# Fitting a minibinder to a HEPN domain

The surface this binder covers, on a HEPN domain-containing protein from Thermococcus, is mostly helical, with hydrophobic side chains lying among acidic and polar ones. The binder has 68 residues and meets it mainly through helix 3, helix 4 and a loop.

Target sequence: MSYKEWLKKAEKDLILSRLSLSEGIYDYAAFHAQQCAEKALKAFLVWSSKPIKKTHDIGELIILCSQIDGEFMELFELDVDLLTAYAVEARYPTLHEPDREEAERAIELAEIALSFVKSKITSP

Starting binder: MEEIRKIYDNREEFLDLIKKIKEEGREPSPETPGSTKLQRIERLAYFLVDNEKPVENFFAFVKKFLNR

This is the structural model for those sequences.
């Protein structure tokens, strides 16, 4: 799968997260926000000719990207790695359920990750 | 802040501790929405040690965090 296909899927997840938020489905909004960031970071790895791991851990993906471009550590400063925890309910449904505020935060973090990756790919 | 300072000041000892924990089959605390920044940093150090990756970027981040 090309980096462009990964980015296209990340953008679809961002759309789905916003729709889920508008419908009051906060766990799916957080899930799709996490999926957006996951796919965006994987797009950067593919664009950089690096292998991708089967992982949903946003923190791990940020580390892998930072080995190519250290500025990716800014995503930790911005708490983008919190997305892993926000998506946990959709995968393991006996834990914390996000409220509206948490879903809105998750979408904000996904927007940060996606915009960051796009800027890096378009401005090498 | 004292825990984060200890990580930076003793980064080789911290990395060795994470390696030891991993070898013994223990895992860091699960990531939750309530996880502290320190807990998240410790999990990231675990990934660095596990993958034998350069740690310079990680400790640069920890240093910036300590100076905020």
């Amino acid at each position: 799968m090309s980096y462009k296909e990964w980015l296209k899927k990340a953008e679809k997840d961002l759309i789905l997260s916003r729709l889920s938020l508008s419908e009051g489905i906060y766990d799916y909004a957080a899930f799709h926000a996490q999926q957006c960031a996951e796919k965006a970071l994987k797009a950067f790895l593919v664009w950089s000719s690096k292998p991708i791991k089967k992982t949903h851990d946003i923190g791990e993906l940020i580390i892998l990207c930072s080995q190519i471009d250290g500025e990716f550590m800014e995503l930790f400063e911005l708490d983008v790695d919190l997305l892993t925890a926000y998506a946990v309910e959709a995968r393991y449904p006996t834990l914390h359920e996000p409220d509206r505020e948490e879903a809105e935060r998750a979408i904000e973090l996904a927007e940060i990750a996606l915009s960051f990756v796009k800027s890096k790919i378009t401005s090498p | 802040m004292e825990e984060i300072r200890k990580i930076y000041d003793n980064r080789e000892e911290f990395l060795d501790l994470i390696k030891k924990i991993k070898e013994e089959g223990r895992e860091p605390s699960p990531e939750t929405p309530g996880s502290t920044k320190l807990q998240r940093i410790e999990r990231l150090a675990y990934f660095l040690v596990d993958n034998e990756k350069p740690v310079e970027n990680f400790f640069a981040f920890v240093k910036k965090f300590l100076n905020r």

All structures and outcomes here come from computer prediction, and none has been measured in an experiment. Each candidate is compared with the template, the best design so far. Residues belong to the binder unless marked as the target's.

## The loop and the helical face

How does P33S/F47I, in the loop and helix 3, compare with the start?

Result: It ranks lower. In the template, P33 rests on target A85, Y86 and H96, and F47 lies against target D57 and E60. The candidate cannot be placed reliably on the target, and neither change can be blamed alone.

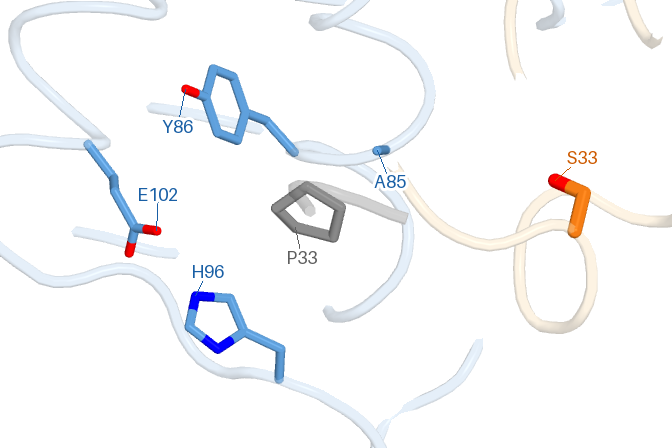
P33S overlaid on the template's pose near target A85, Y86 and H96, with the old side chain gray, the new one orange and target residues blue. Each close-up shows one of several predicted models, with close polar atoms joined by dashes; only those that persist from model to model count as bonds in the text.

What does I41L/P54A do to helices 3 and 4?

Result: The modelled interface improves, and the pair enters the template. I41 has no consistent partner, whereas L41 reaches target F76. A54 leans on target Q67, as the proline does. Leucine's different branching may suit the aromatic ring, though its effect is not isolated.

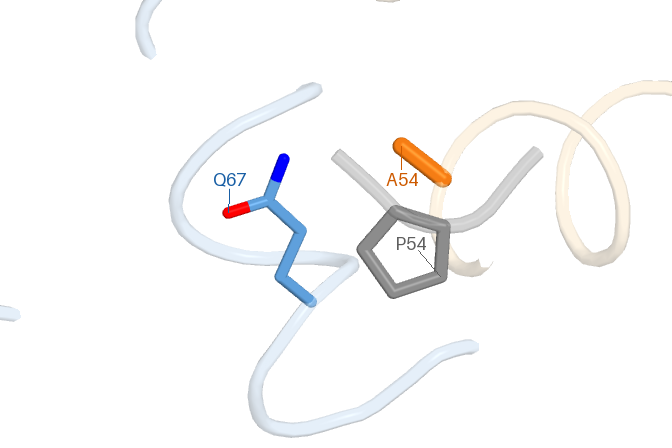
P54A beside target Q67.

What happens with R40V/L44V in helix 3?

Result: This candidate ranks far worse. R40 forms salt bridges with target D79 and D81, while L44 nestles against target G59, I63 and F76. With the valines, no dependable pose emerges, plausibly because both charge and reach are lost.

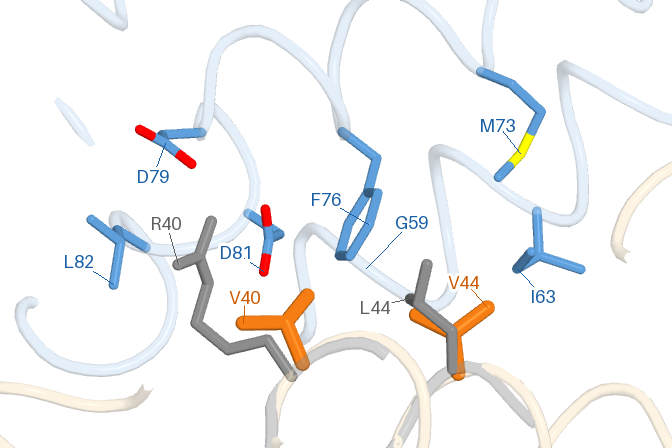
R40V/L44V superimposed on the template's pose, with target I63, F76, D79 and D81.

And R40F by itself?

Result: By the model, it is far less likely to bind. Again the binder's placement is uncertain. Phenylalanine is large but cannot pair with the target's aspartates, which suggests that bulk is no substitute for arginine's charge and hydrogen bonding.

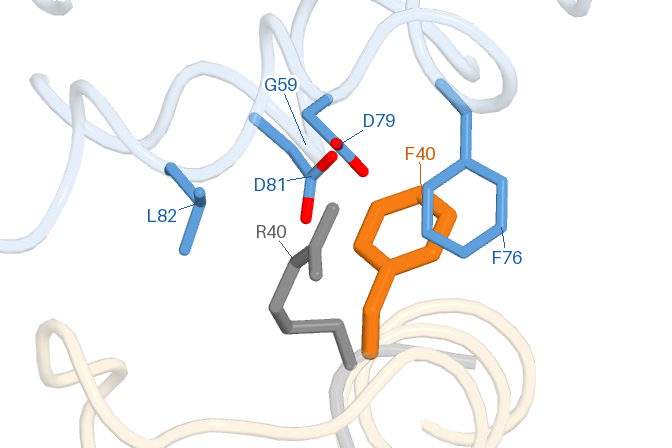
R40F laid onto the template's pose near target F76, D79 and D81.

How does F47Y/F61L fare across helices 3 and 4?

Result: It ranks worse. The template sets F47 against target D57 and E60, and F61 against target M73, F76 and E77. The candidate has no trustworthy pose, so contacts cannot say which change matters.

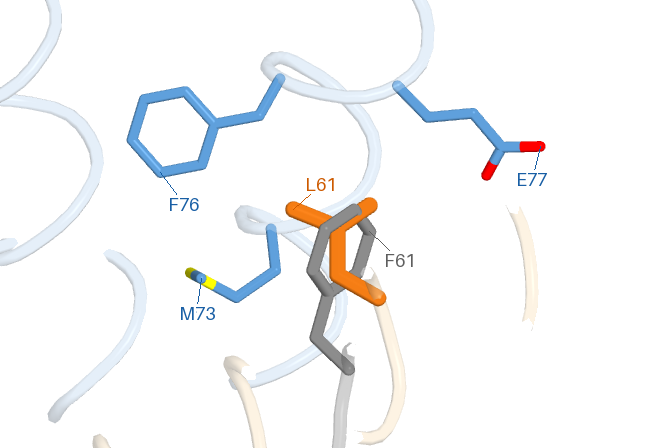
F61L with target M73, F76 and E77.

What follows from L48A in helix 3?

Result: The modelled interface improves greatly, and A48 is kept. Alanine still touches target I63. Elsewhere, F47 now meets target G59, N51 meets target Q67, and K64 forms a salt bridge with target E77. The smaller side chain may let the binder settle closer.

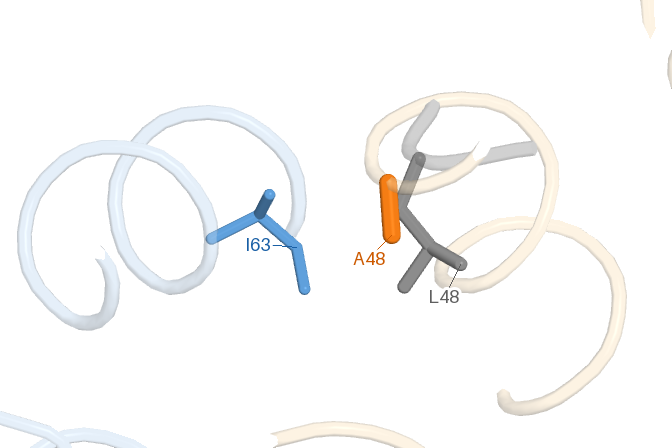
L48A next to target I63.

What about L44M, one helical turn away?

Result: This is expected to reduce affinity. Methionine keeps target F76 but trades target G59 and I63 for M73, and K37 loses its hold on target F76. Leucine's branched tip seems to fit this space more closely than a long, flexible chain.

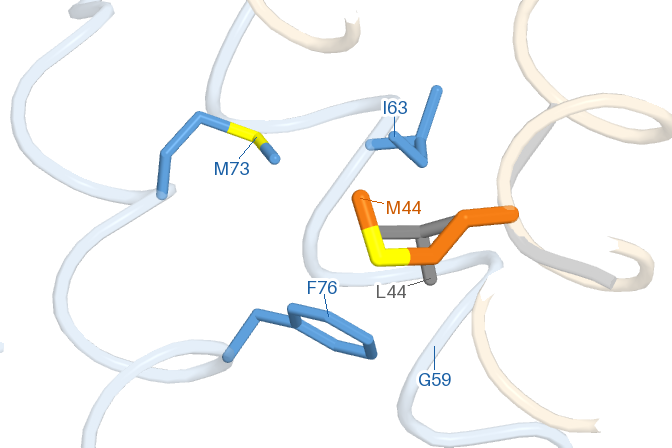
L44M among target G59, I63, M73 and F76.

## Around the rim

How does the loop respond to E31V?

Result: The candidate ranks higher and becomes the template. E31 hydrogen-bonds to the backbone of target L82, but holds a negative charge near target D57 and D81. Valine instead rests on target L82, T84 and A85. Relief from repulsion probably outweighs the lost bond.

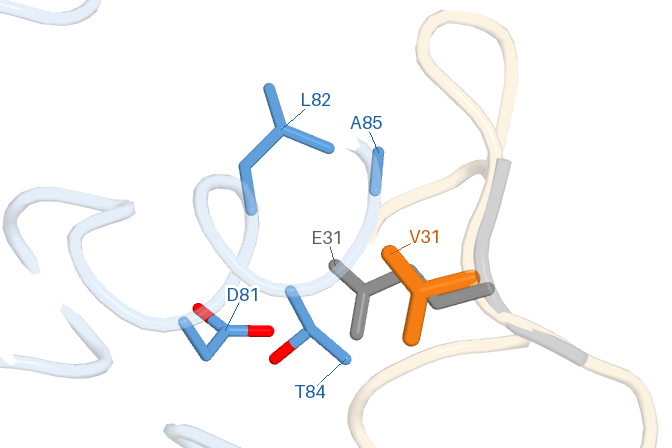
E31V beside target D81, L82, T84 and A85.

What does F58M do in helix 4?

Result: The ranking is essentially unchanged, so F58 stays. Phenylalanine only grazes target M73. In the candidate, M58 and L44 both engage it, while F47 leaves target G59, and these shifts may offset each other.

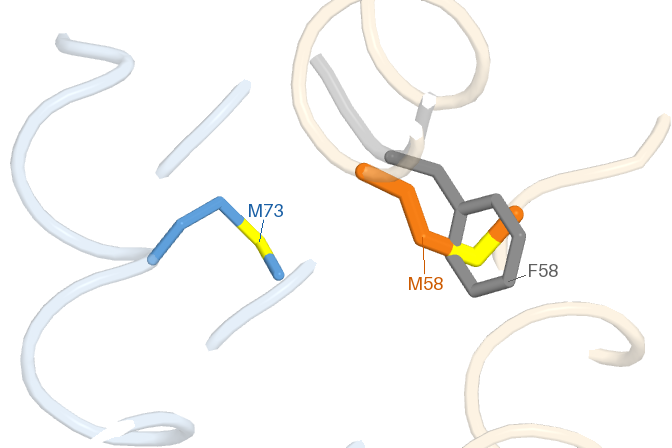
F58M near target M73.

Back in the loop, where does P33V land?

Result: It ranks about level with the template and is set aside. Valine retains target Y86 and H96 but gives up target A85 and E102, so those last contacts appear dispensable here.

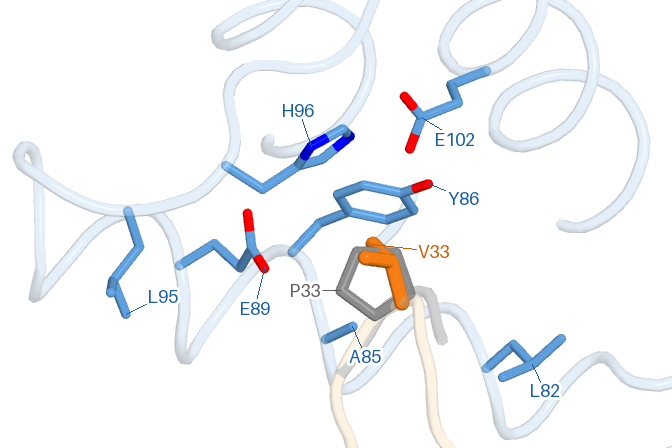
P33V with target A85, Y86, H96 and E102.

What comes of K37N/F61W in helices 3 and 4?

Result: The modelled interface deteriorates. K37 has a salt bridge to target D79 and hydrogen bonds to the backbone of target F76 and E77, whereas N37 finds no lasting contact. W61 keeps the partners of F61, but V31 slips off target T84 and A85. Either change could be responsible.

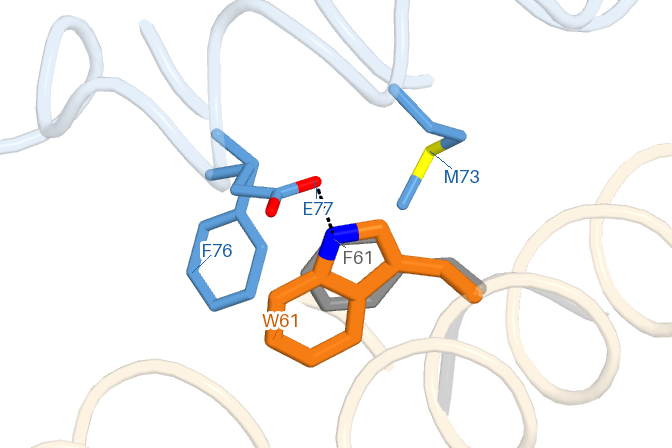
F61W against target M73, F76 and E77.

How does R43I in helix 3 compare?

Result: It ranks about the same, and the template keeps R43. The salt bridge to target D57 disappears, and isoleucine makes no stable contact in its place. An exposed ion pair can be worth little because water competes for the charges, which may apply here.

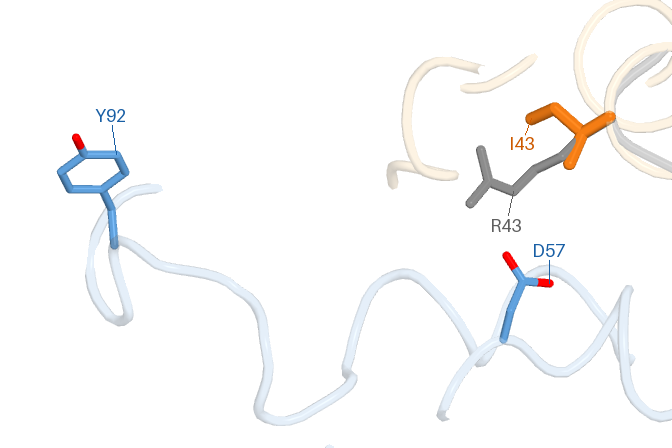
R43I near target D57 and Y92.

What is the effect of V31F in the loop?

Result: The model makes this candidate less likely to bind. The ring keeps valine's partners and adds target D81, while K37 loses its hydrogen bond to the backbone of target E77. A bulky nonpolar group may sit awkwardly beside the aspartate.

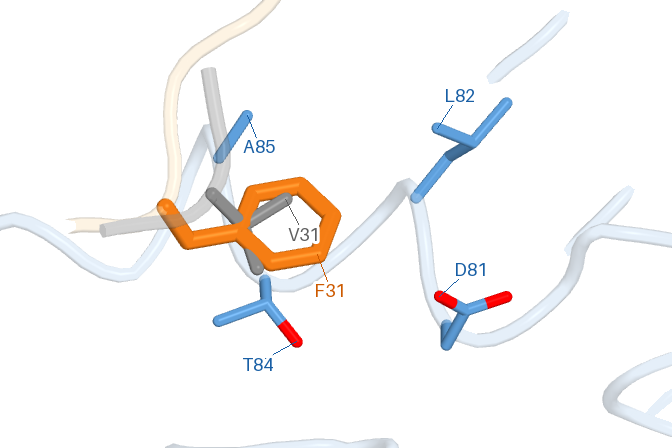
V31F among target D81, L82, T84 and A85.

And P30E, one residue earlier?

Result: Predicted affinity stays about the same, and P30 remains. Proline lies against target Y92, while glutamate only brushes target R91 and Y92. This edge contact seems to contribute little.

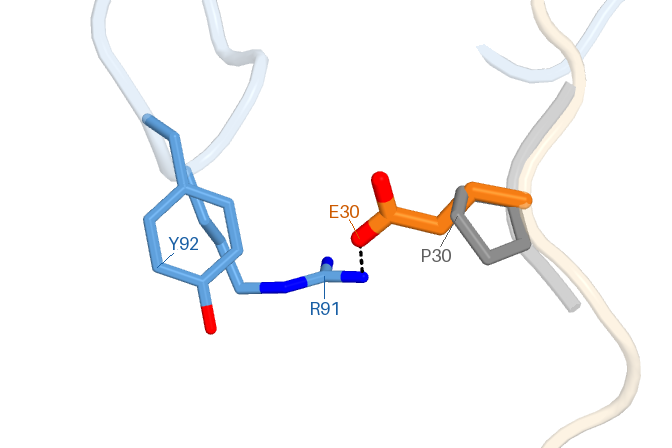
P30E beside target R91 and Y92.

## The helices and their flanking loops

What does K37L/F61L do?

Result: It ranks better, and both changes are carried forward. L37 gives up lysine's salt bridge and hydrogen bonds but stays on target F76, and L61 keeps target M73, F76 and E77. F65 now reaches target F76, while N57 gains a hydrogen bond to target S66 and contact with target M73.

The leucines may allow snugger packing around the target's ring. However, F61L also appears in the lower-ranked F47Y/F61L, so it cannot be called favorable on its own.

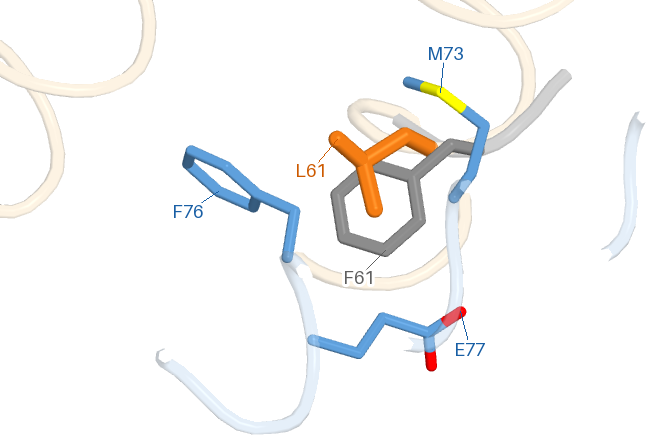
F61L facing target M73, F76 and E77.

How does V31F/N57A, in the loop and helix 4, turn out?

Result: It ranks lower. F31 spreads from target L82 onto D81, T84 and A85. A57 still touches target M73 but loses the hydrogen bonds to target S66, and N51 loses its bond to target Q67. Since V31F alone also ranks lower, the cost of N57A is unclear.

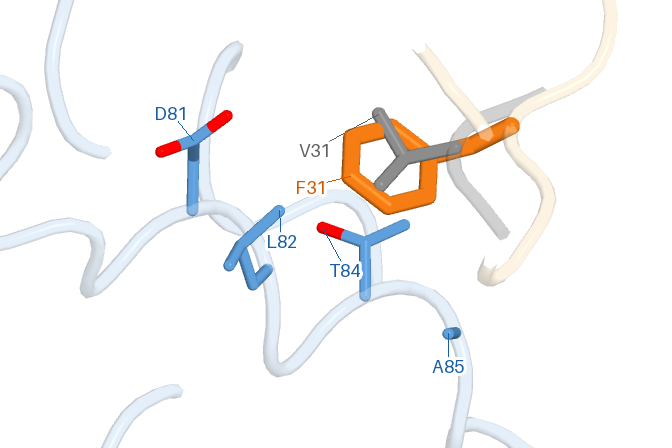
V31F alongside target D81, L82, T84 and A85.

What about R40F/N51F, in helix 3 and the loop after it?

Result: The pair is expected to reduce affinity sharply. F40 touches target F76 but lacks the salt bridges to target D79 and D81, and F51 leaves target Q67. Nearby residues bond to that glutamine instead, while L37 and L41 come off target F76, suggesting that the binder shifts.

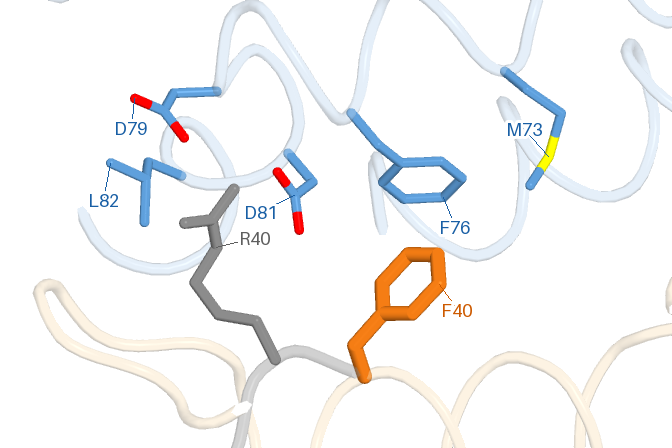
R40F with target F76, D79, D81 and L82.

What happens with R40D/L44R in helix 3?

Result: The modelled interface deteriorates severely. D40 puts a negative charge near target D79, while R44 takes over the salt bridges to target D79 and D81. L37 and L41 lose target F76, and A48 loses target I63. Making those bridges from position 44 may pull the helix out of register.

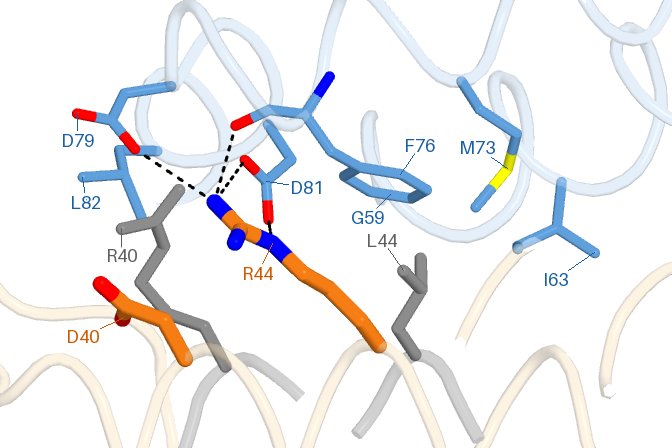
R40D/L44R among target I63, F76, D79 and D81.

Where does L41V/L44D, on the same helix, stand?

Result: It ranks far lower. V41 no longer reaches target F76, and L37 loses it too. D44 stays beside that ring but leaves target G59 and I63. Burying a carboxylate there is probably costly, though the shorter V41 may share the blame.

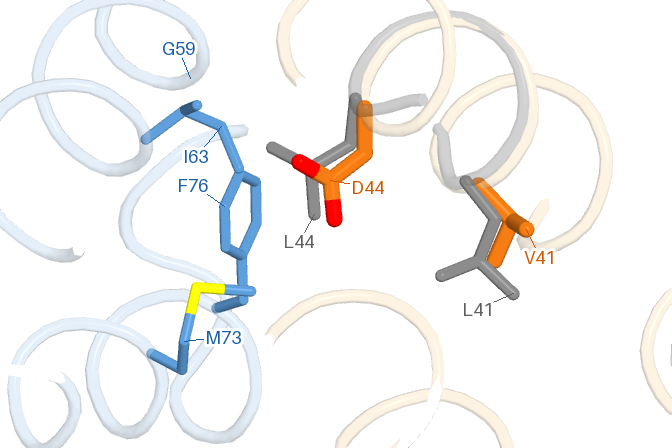
L41V/L44D near target G59, I63, M73 and F76.

## The whole interface

The best design is the K37L/F61L candidate, which in full carries E31V/K37L/I41L/L48A/P54A/F61L. It ranks far better than the start, and its interface is predicted with confidence.

Final binder: MEEIRKIYDNREEFLDLIKKIKEEGREPSPVTPGSTLLQRLERLAYFAVDNEKAVENFFALVKKFLNR

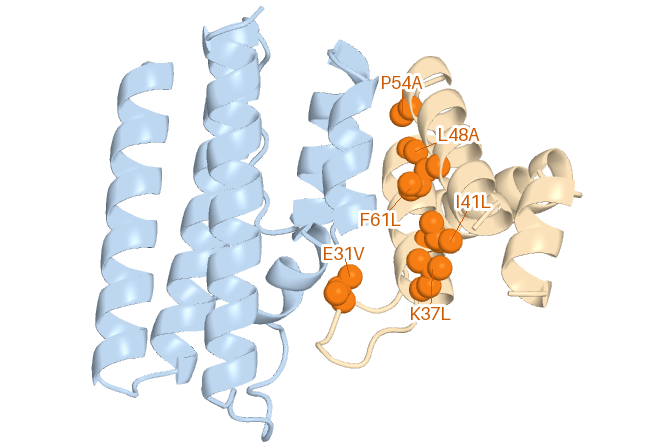
The final complex, with the target pale blue, the binder pale orange and side chains that differ from the start as orange spheres.

The predictions favor moderately sized hydrophobic side chains around target F76, here leucines at 37, 41, 44 and 61. The evidence is most direct at 44, where even methionine ranks lower, while the other positions change only in pairs. Against target I63, a small alanine at 48 ranks far above leucine.

Beside this patch, the model favors arginine at 40, paired with target D79 and D81, and every candidate without it ranks far worse. The salt bridges from 37 and 43 appear optional. N51 and N57 supply hydrogen bonds to target Q67 and S66, though their individual worth is unresolved.

In the loop, compact, neutral valine at 31 is preferred to glutamate or phenylalanine. Positions 30, 33, 43 and 58 each tolerate the single change tried. By these predictions, the things to avoid are acidic side chains facing the target's aspartates, charge at 44, and extra bulk at 31 or 48.